Side-chain swaps in a minibinder against lactococcin A immunity protein

The target is the lactococcin A immunity protein of Ligilactobacillus acidipiscis: MKRNKAAEDIAKDINSLLQDAITEDERTLLIAAKRRLDKKEYLPKIVGGLKGDLTPLATGRKLSPQVSKFYLKLLNSKYSDKGLGRGLFAVWGNSF

Our starting minibinder is: QSKSIRRKRRAVDRAYRQVSREIRRVKRNFRRRRRRRRRGGDDDDDDDDDPELWEEIDKVWDKKGKPLAPAYEALLKAQAAEEAAAAAASS

Predicted complex (target, then binder):
């Protein structure tokens, strides 16, 4: 059930981003990823595709603040058995 | 027009280009290995969905993509610091 929970978490993040003021380029990519999640496509492929699609926007244009946080979450997370057990969550919360 | 921000953006782009190139190489090698094992492989049109391929791609992200997150974080922090400095100067 780990992959279903991770897929649900990503889908919730995407739905929230689609309700915010984001660019059309970001919206197009997130809608496509949402469709793949709804079809139950292989999660590491969906995440890998999002990383590949969002990075050019990060280098060429400024990403929306909310999308930037989502992008960093994708870069720091693993969606294989190696990555799902490597929580880095505690490091960031200590400063706040 | 900060030179620091421009340099950090180039670092992000450079890290991504290394990842992208390696992913293409991994996909190519994976296709050759499958053809070698399977003669007359008309079922190789679904190579992108193969979990074994995506585990290899995940390893590329884990190694070659590892600098990408801190490079992007450094870019975001530099942008935030410049915004904060500008806000403080205009108070």
């Amino acid at each position: 059930m780990k992959r279903n929970k991770a897929a649900e978490d990503i889908a919730k993040d995407i739905n929230s981003l689609l309700q915010d003021a984001i660019t059309e380029d970001e919206r197009t990519l997130l809608i496509a990823a949402k469709r793949r999640l709804d079809k139950k496509e292989y999660l590491p492929k969906i995440v890998g595709g999002l990383k590949g699609d969002l990075t050019p926007l990060a280098t060429g244009r400024k990403l929306s603040p909310q999308v930037s946080k989502f992008y960093l979450k994708l870069l720091n997370s693993k969606y294989s058995d190696k990555g799902l057990g490597r929580g880095l969550f505690a490091v960031w919360g200590n400063s706040f | 027009q900060s030179k620091s921000i421009r340099r950090k953006r180039r670092a992000v782009d450079r890290a991504y280009r290394q990842v992208s190139r390696e992913i293409r190489r991994v996909k190519r090698n994976f296709r050759r290995r499958r053809r070698r094992r399977r003669r007359g492989g008309d079922d190789d049109d679904d190579d992108d969905d193969d979990p074994e391929l995506w585990e290899e791609i995940d390893k590329v992200w884990d190694k070659k993509g590892k600098p990408l997150a801190p490079a992007y974080e450094a870019l975001l922090k530099a942008q935030a610091a410049e915004e904060a400095a500008a806000a403080a100067a205009s108070s």

Every structure and outcome here is a computer prediction, and none has been tested by experiment.

1. We begin with D49N+E73Q, and scoring suggests about unchanged predicted binding. In the binder's second helix, position 49 gives up its charge and its salt bridge to target K45. In the third helix, Q73 rests against target L72 as the glutamate did. Neither charge seems essential, and the starting sequence remains our working design.

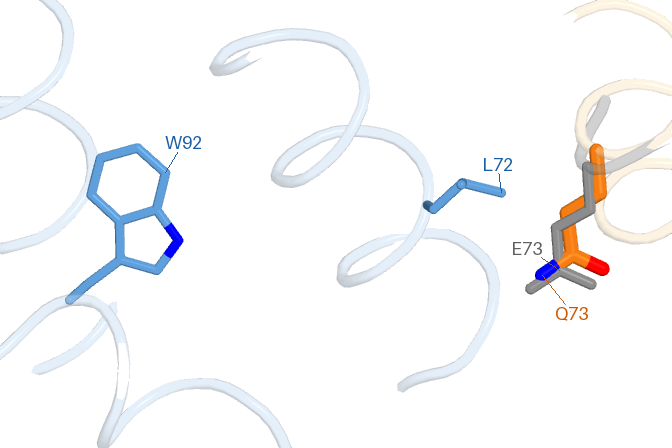
E73Q beside target L72 and W92, with the old side chain gray, the new one orange and target residues blue. Only one of the repeated predictions is pictured each time, with dashes for its possible hydrogen bonds; a bond that most other predictions lack is treated as absent in the text.

2. The modeled complex suggests that D48Q+Y72L loosens binding relative to the working design. Binder D48 only grazed target K45, but Y72, in the third helix, lay against target A58, S68, Y71 and L72 and hydrogen-bonded to S68. Leucine, shorter and without a hydroxyl, loses S68 altogether, and contacts with target T55, T59 and K62 drop away elsewhere. The tyrosine is the likelier loss, though the swaps come together.

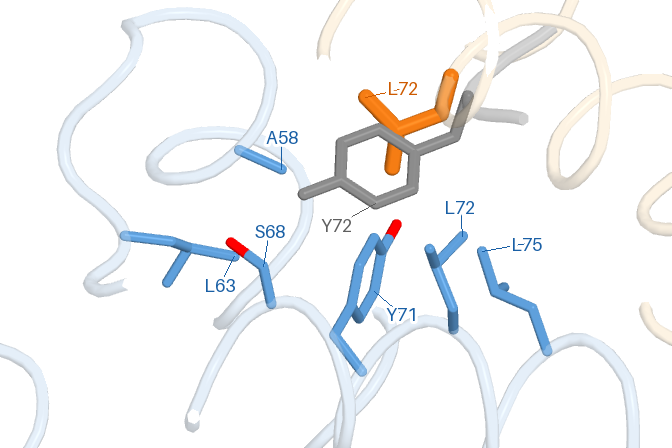
Y72L among target A58, L63, S68, Y71, L72 and L75.

3. The D48E+W61F+A69M variant is predicted to bind far less strongly. Beforehand, binder W61 leaned on target K51 and L75, and binder A69 met that same leucine. The variant cannot be placed reliably, so we have no new contacts to read. A smaller ring and a bulkier neighbor might spoil the fit, but that is conjecture.

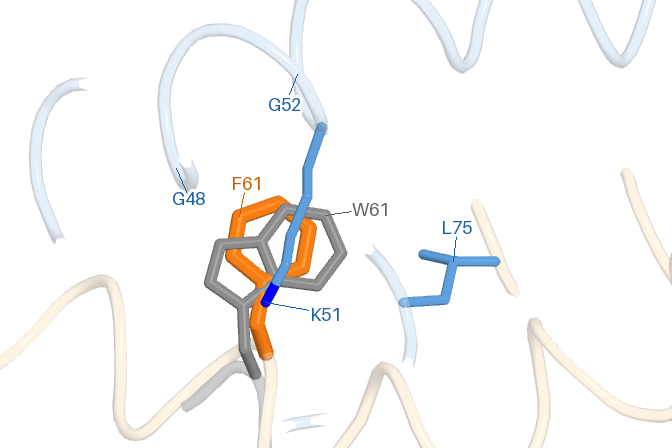
W61F with target G48, K51, G52 and L75.

4. With D48N+E83L in place, expected binding is about the same. Binder position 48 still brushes target K45. Leucine at 83 cannot keep the salt bridge to target K62, and the one from binder D62 to target K78 also goes. These ion pairs appear to contribute little here, and the working design stands.

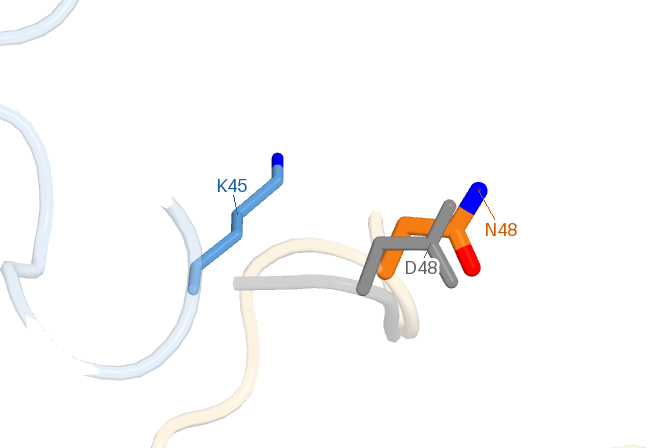
D48N next to target K45.

5. Scoring K59E+D62S suggests better predicted binding. Notice that target K78 changes partners along the binder's third helix. K59 had no lasting contact, whereas E59 forms a salt bridge to that lysine; S62 gives up the aspartate's bridge but still touches it. Nearby, binder D58 gains hydrogen bonds to the backbone of target Y79 and S80, so moving the acid may seat this target loop better. Both swaps enter the working design.

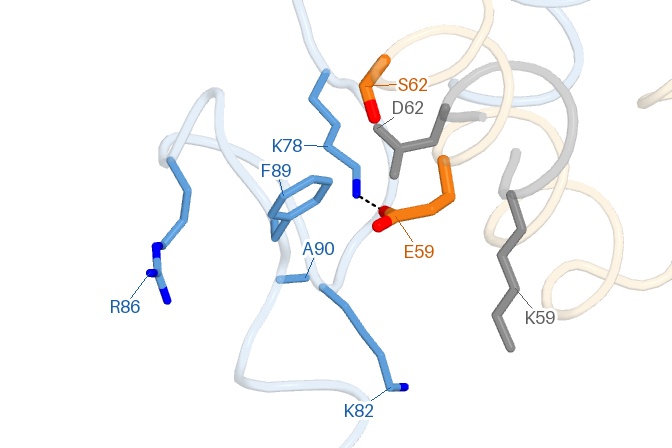
K59E+D62S with target K78, K82, R86, F89 and A90.

6. In the modeled complex, E59M+L75M loosens binding sharply. Uncharged M59 loses the bridge to target K78, while binder position 75, which skimmed target A58, now skims R61 too. The binder shifts, and its D58 loses the backbone hydrogen bond to target Y79. Removing the acid is a plausible cause, though it is not tested alone.

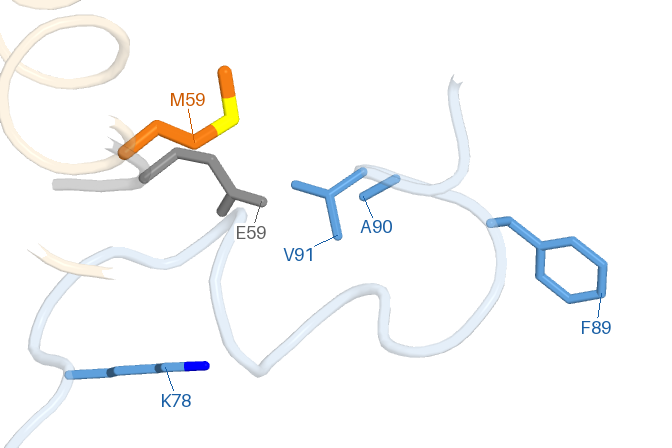
E59M with target K78, F89, A90 and V91.

7. The R9K+D58L+K63M variant is expected to bind less strongly. Binder K9 keeps the arginine's contacts with target T59, and position 63 has no stable contact either way. That points toward 58. Leucine touches target P44 and S80, but its side chain cannot make the aspartate's hydrogen bonds to Y79 and S80. Binder E59 also loses its bridge to target K78.

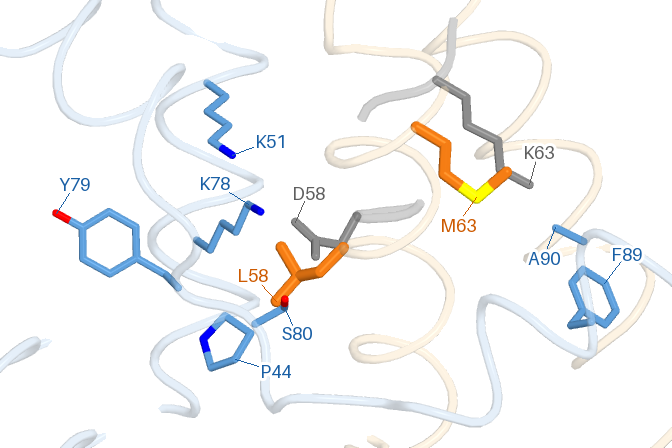
D58L+K63M near target P44, K51, K78, Y79 and S80.

8. With D13Q+Y16F+D48E in place, the binder is predicted to bind better. In its first helix, Q13 settles against target T59, which the aspartate hardly reached. F16 trades a hydrogen bond to the backbone of target G52 for packing against it, and keeps T55 and P56. Glycine leaves room for a flat ring, and binder W61 now reaches it too. Binder E48 adds a backbone hydrogen bond with target K45. We cannot divide the credit, and all three swaps go forward.

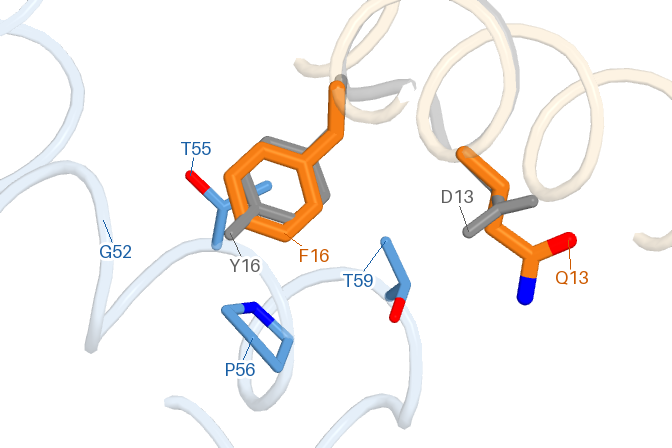
D13Q+Y16F with target G52, T55, P56 and T59.

9. Scoring P51M+Y72M+L76S suggests much poorer predicted binding. Binder M51 meets target Y42 as the proline did. M72 keeps target A58, Y71 and L72 but loses both packing and hydrogen bonding with S68, and binder S76 gives up the leucine's light touch on that patch. Thinning this part of the interface probably outweighs the contacts gained elsewhere.

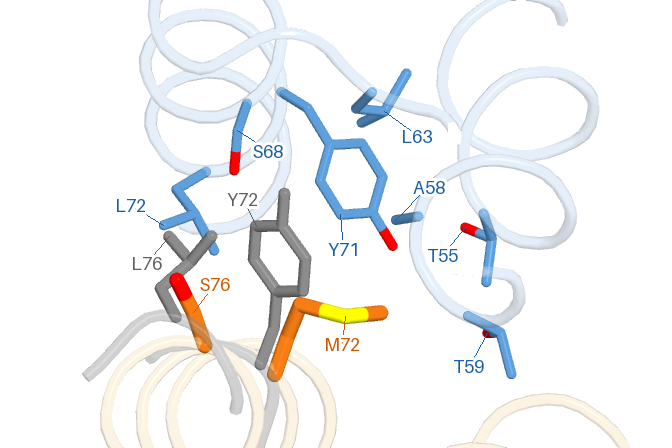
Y72M+L76S near target A58, S68, Y71 and L72.

10. The modeled complex suggests that E59K+Y72L greatly loosens binding. Leucine at binder position 72 retains target Y71 and L72 but loses A58 and S68. Binder E59 only brushes target K78 in the current working design, and lysine makes no steady contact. A positive charge near that target lysine may add to the cost of losing the ring.

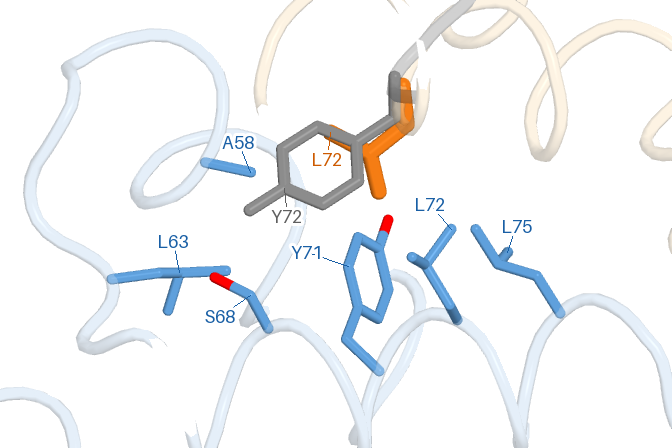
Y72L with target A58, L63, S68, Y71, L72 and L75.

11. The V12A+K66Y+Y72F variant is computed to bind far less strongly. The binder sits differently: its A12 loses the valine's contact with target T59, while position 66, previously free, meets target T59 and R61. F72 leaves the tyrosine's patch for target T55, T59 and W92. With three swaps and a new pose, we cannot blame the missing hydroxyl alone.

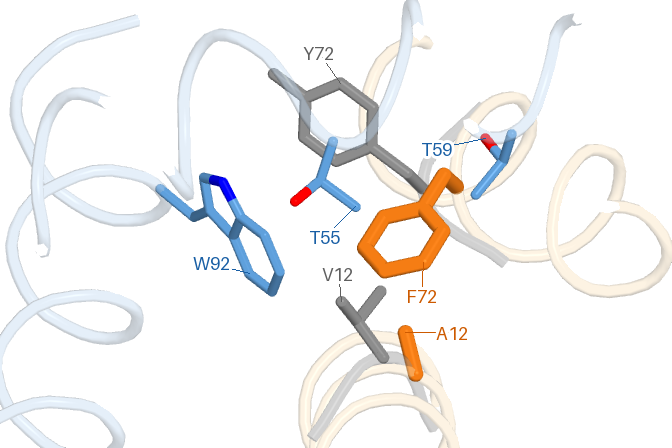
V12A+Y72F with target T55, T59 and W92, the two binders overlaid.

12. With E52A+D58I+L76I in place, expected binding is worse. Binder position 52 stays out of contact, and 76 still grazes target S68 and L72. I58 trades the aspartate's hydrogen bond and packing with target S80 for contact with P44, and binder W61 loses target L75. Again, a hydrocarbon at 58 seems a poor partner for the loop's polar groups.

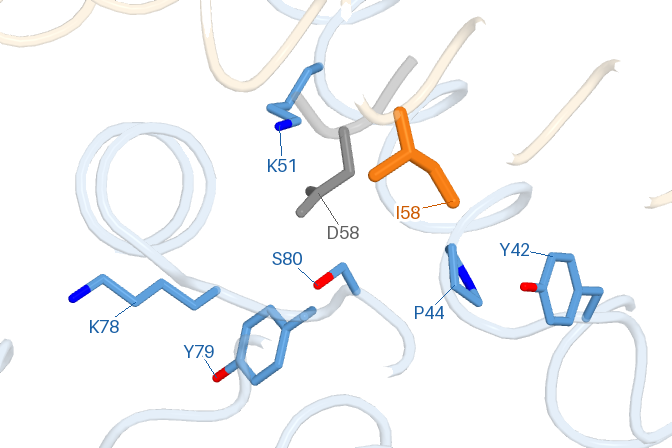
D58I with target Y42, P44, K51, K78, Y79 and S80.

13. Scoring Q1D+A69L suggests poorer predicted binding. The binder's first residue has no lasting target contact before or after. L69 keeps the alanine's contact with target L75 and adds N76. So a design can touch more and still fare worse; the contacts do not explain this result.

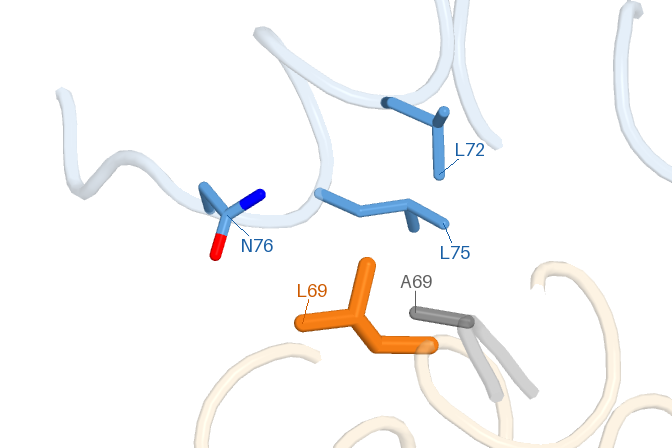
A69L beside target L72, L75 and N76.

14. In the modeled complex, R9Q+E73Q leaves binding about where it was. Binder Q9 keeps the hydrogen bond to the backbone of target T59. It loses the arginine's packing there but also removes a positive charge near target R61, and those effects may cancel. Binder Q73 again holds its place on target L72. We carry neither swap forward.

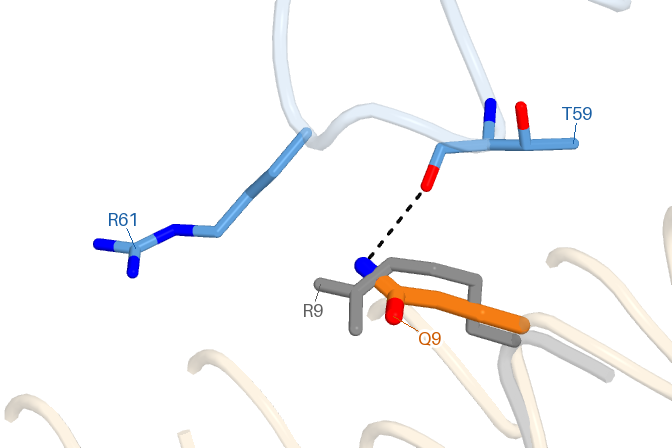
R9Q beside target T59 and R61.

15. The D49Q+E55D variant is predicted to bind more strongly. Binder E55, in the third helix, touched target S80 but lay near the like charge of target D81. Aspartate, one carbon shorter, keeps S80, avoids that close approach, and both packs against and hydrogen-bonds to target Y42. Binder Q49 reduces a salt bridge with target K45 to a glancing contact, so 55 is the likelier source of the gain. Both swaps join the working design.

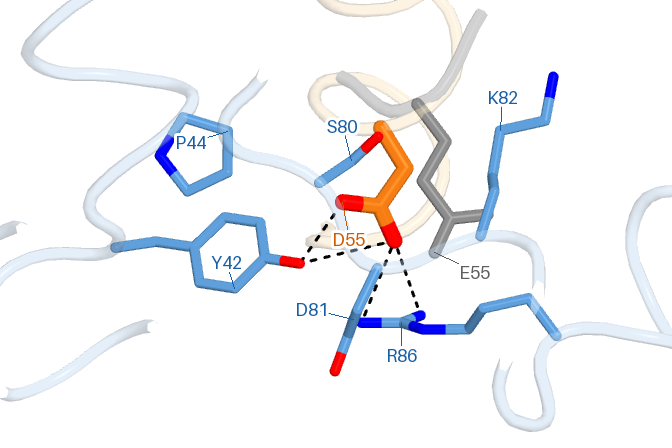
E55D with target Y42, P44, S80, D81, K82 and R86.

16. With Y72W+E73L+L75N in place, predicted binding is far worse. Before the swaps, binder Y72 occupied its usual patch and hydrogen-bonded to target S68, binder E73 lay on target L72, and binder L75 grazed target A58. Afterward, no dependable pose emerges. Tryptophan may be too bulky here, but we cannot separate it from the other swaps.

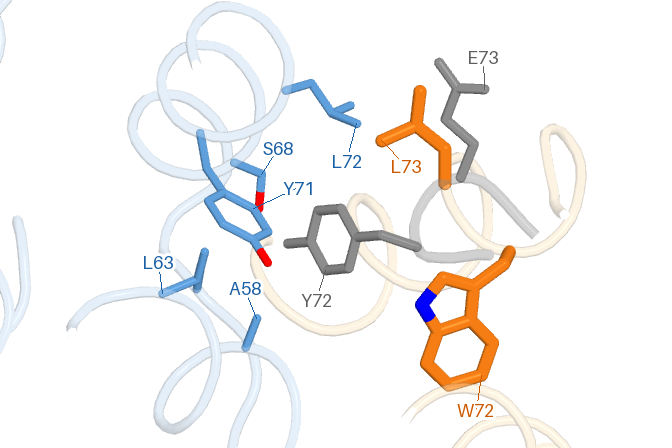
Y72W+E73L overlaid on the working design's pose, with target A58, L63, S68, Y71 and L72.

17. Scoring F16V+D55A+E59A suggests much poorer predicted binding. Binder V16 touches target T55 and T59 but loses the ring's contacts with G52 and P56, and binder R9, V12 and Q13 all stop packing against T59. Meanwhile, A55 loses the hydrogen bond to target Y42, and A59 loses salt bridges to target K78 and K82. Two regions suffer at once, and either could account for the drop.

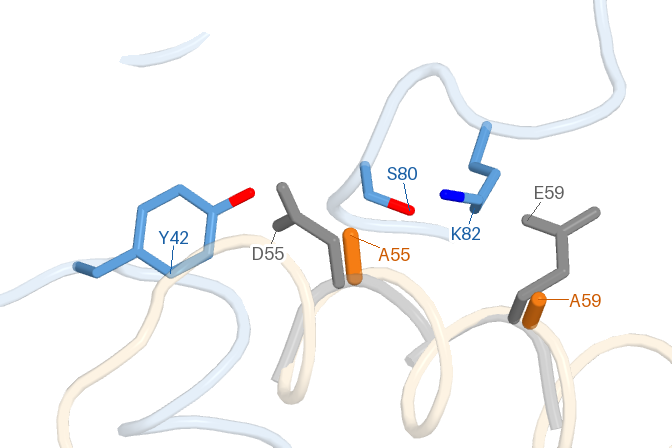
D55A+E59A with target Y42, S80 and K82, the two binders overlaid.

18. The modeled complex suggests that D55N+W61M loosens binding a great deal. Binder N55 keeps the hydrogen bond to target Y42, no longer packs against it, and gains a bond to the backbone of target D81. M61 retains only target K51, where tryptophan also covered G52 and L75. Losing that broad ring looks the more likely explanation, though the lost charge at 55 could matter too.

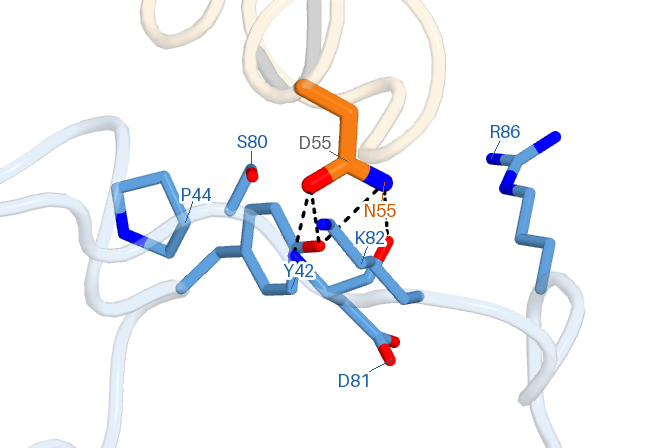
D55N with target Y42, P44, S80, D81, K82 and R86.

19. The V26A+Q49N variant is expected to bind about as strongly. Binder position 26, in the first helix, makes no stable target contact in either form. N49 turns a light touch on target K45 into a hydrogen bond with no evident benefit, perhaps because water serves that lysine equally well. The working design stays as it is.

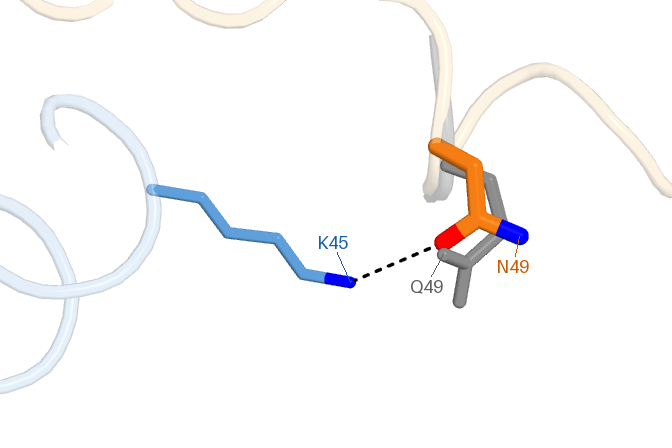
Q49N next to target K45.

The best design overall, then, is design 15. It carries D13Q+Y16F+D48E+D49Q+E55D+K59E+D62S, its interface is modeled with confidence, and it is predicted to bind far better than the start.

Here is its sequence: QSKSIRRKRRAVQRAFRQVSREIRRVKRNFRRRRRRRRRGGDDDDDDEQDPELWDEIDEVWSKKGKPLAPAYEALLKAQAAEEAAAAAASS

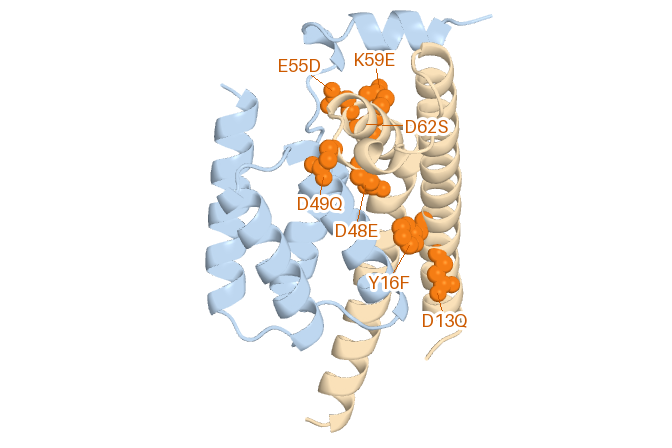
The final complex, with the target pale blue, the binder pale orange and side chains that differ from the start as orange spheres.

So what does this target want? The predictions favor three aromatic side chains against its helices: binder F16 on target G52, T55 and P56; binder W61 across target K51, G52 and L75; and binder Y72 among target A58, Y71 and L72, with a hydrogen bond to S68. Around them, binder R9, V12 and Q13 gather on target T59, and a small A69 sits against target L75.

At the target's loops, the predictions favor well-placed acids: binder D55 hydrogen-bonding to target Y42, binder D58 to target Y79 and S80, and binder E59 pairing with target K78 and K82. The charges at binder positions 9, 49, 73 and 83 look dispensable.

They argue against replacing binder Y72 or W61, shrinking F16, putting a hydrophobic side chain at 58, removing the acid at 59, or enlarging A69. Each warning is an inference from swaps made in combination, but together they favor keeping the rings against the helices and the acids within reach of the loops.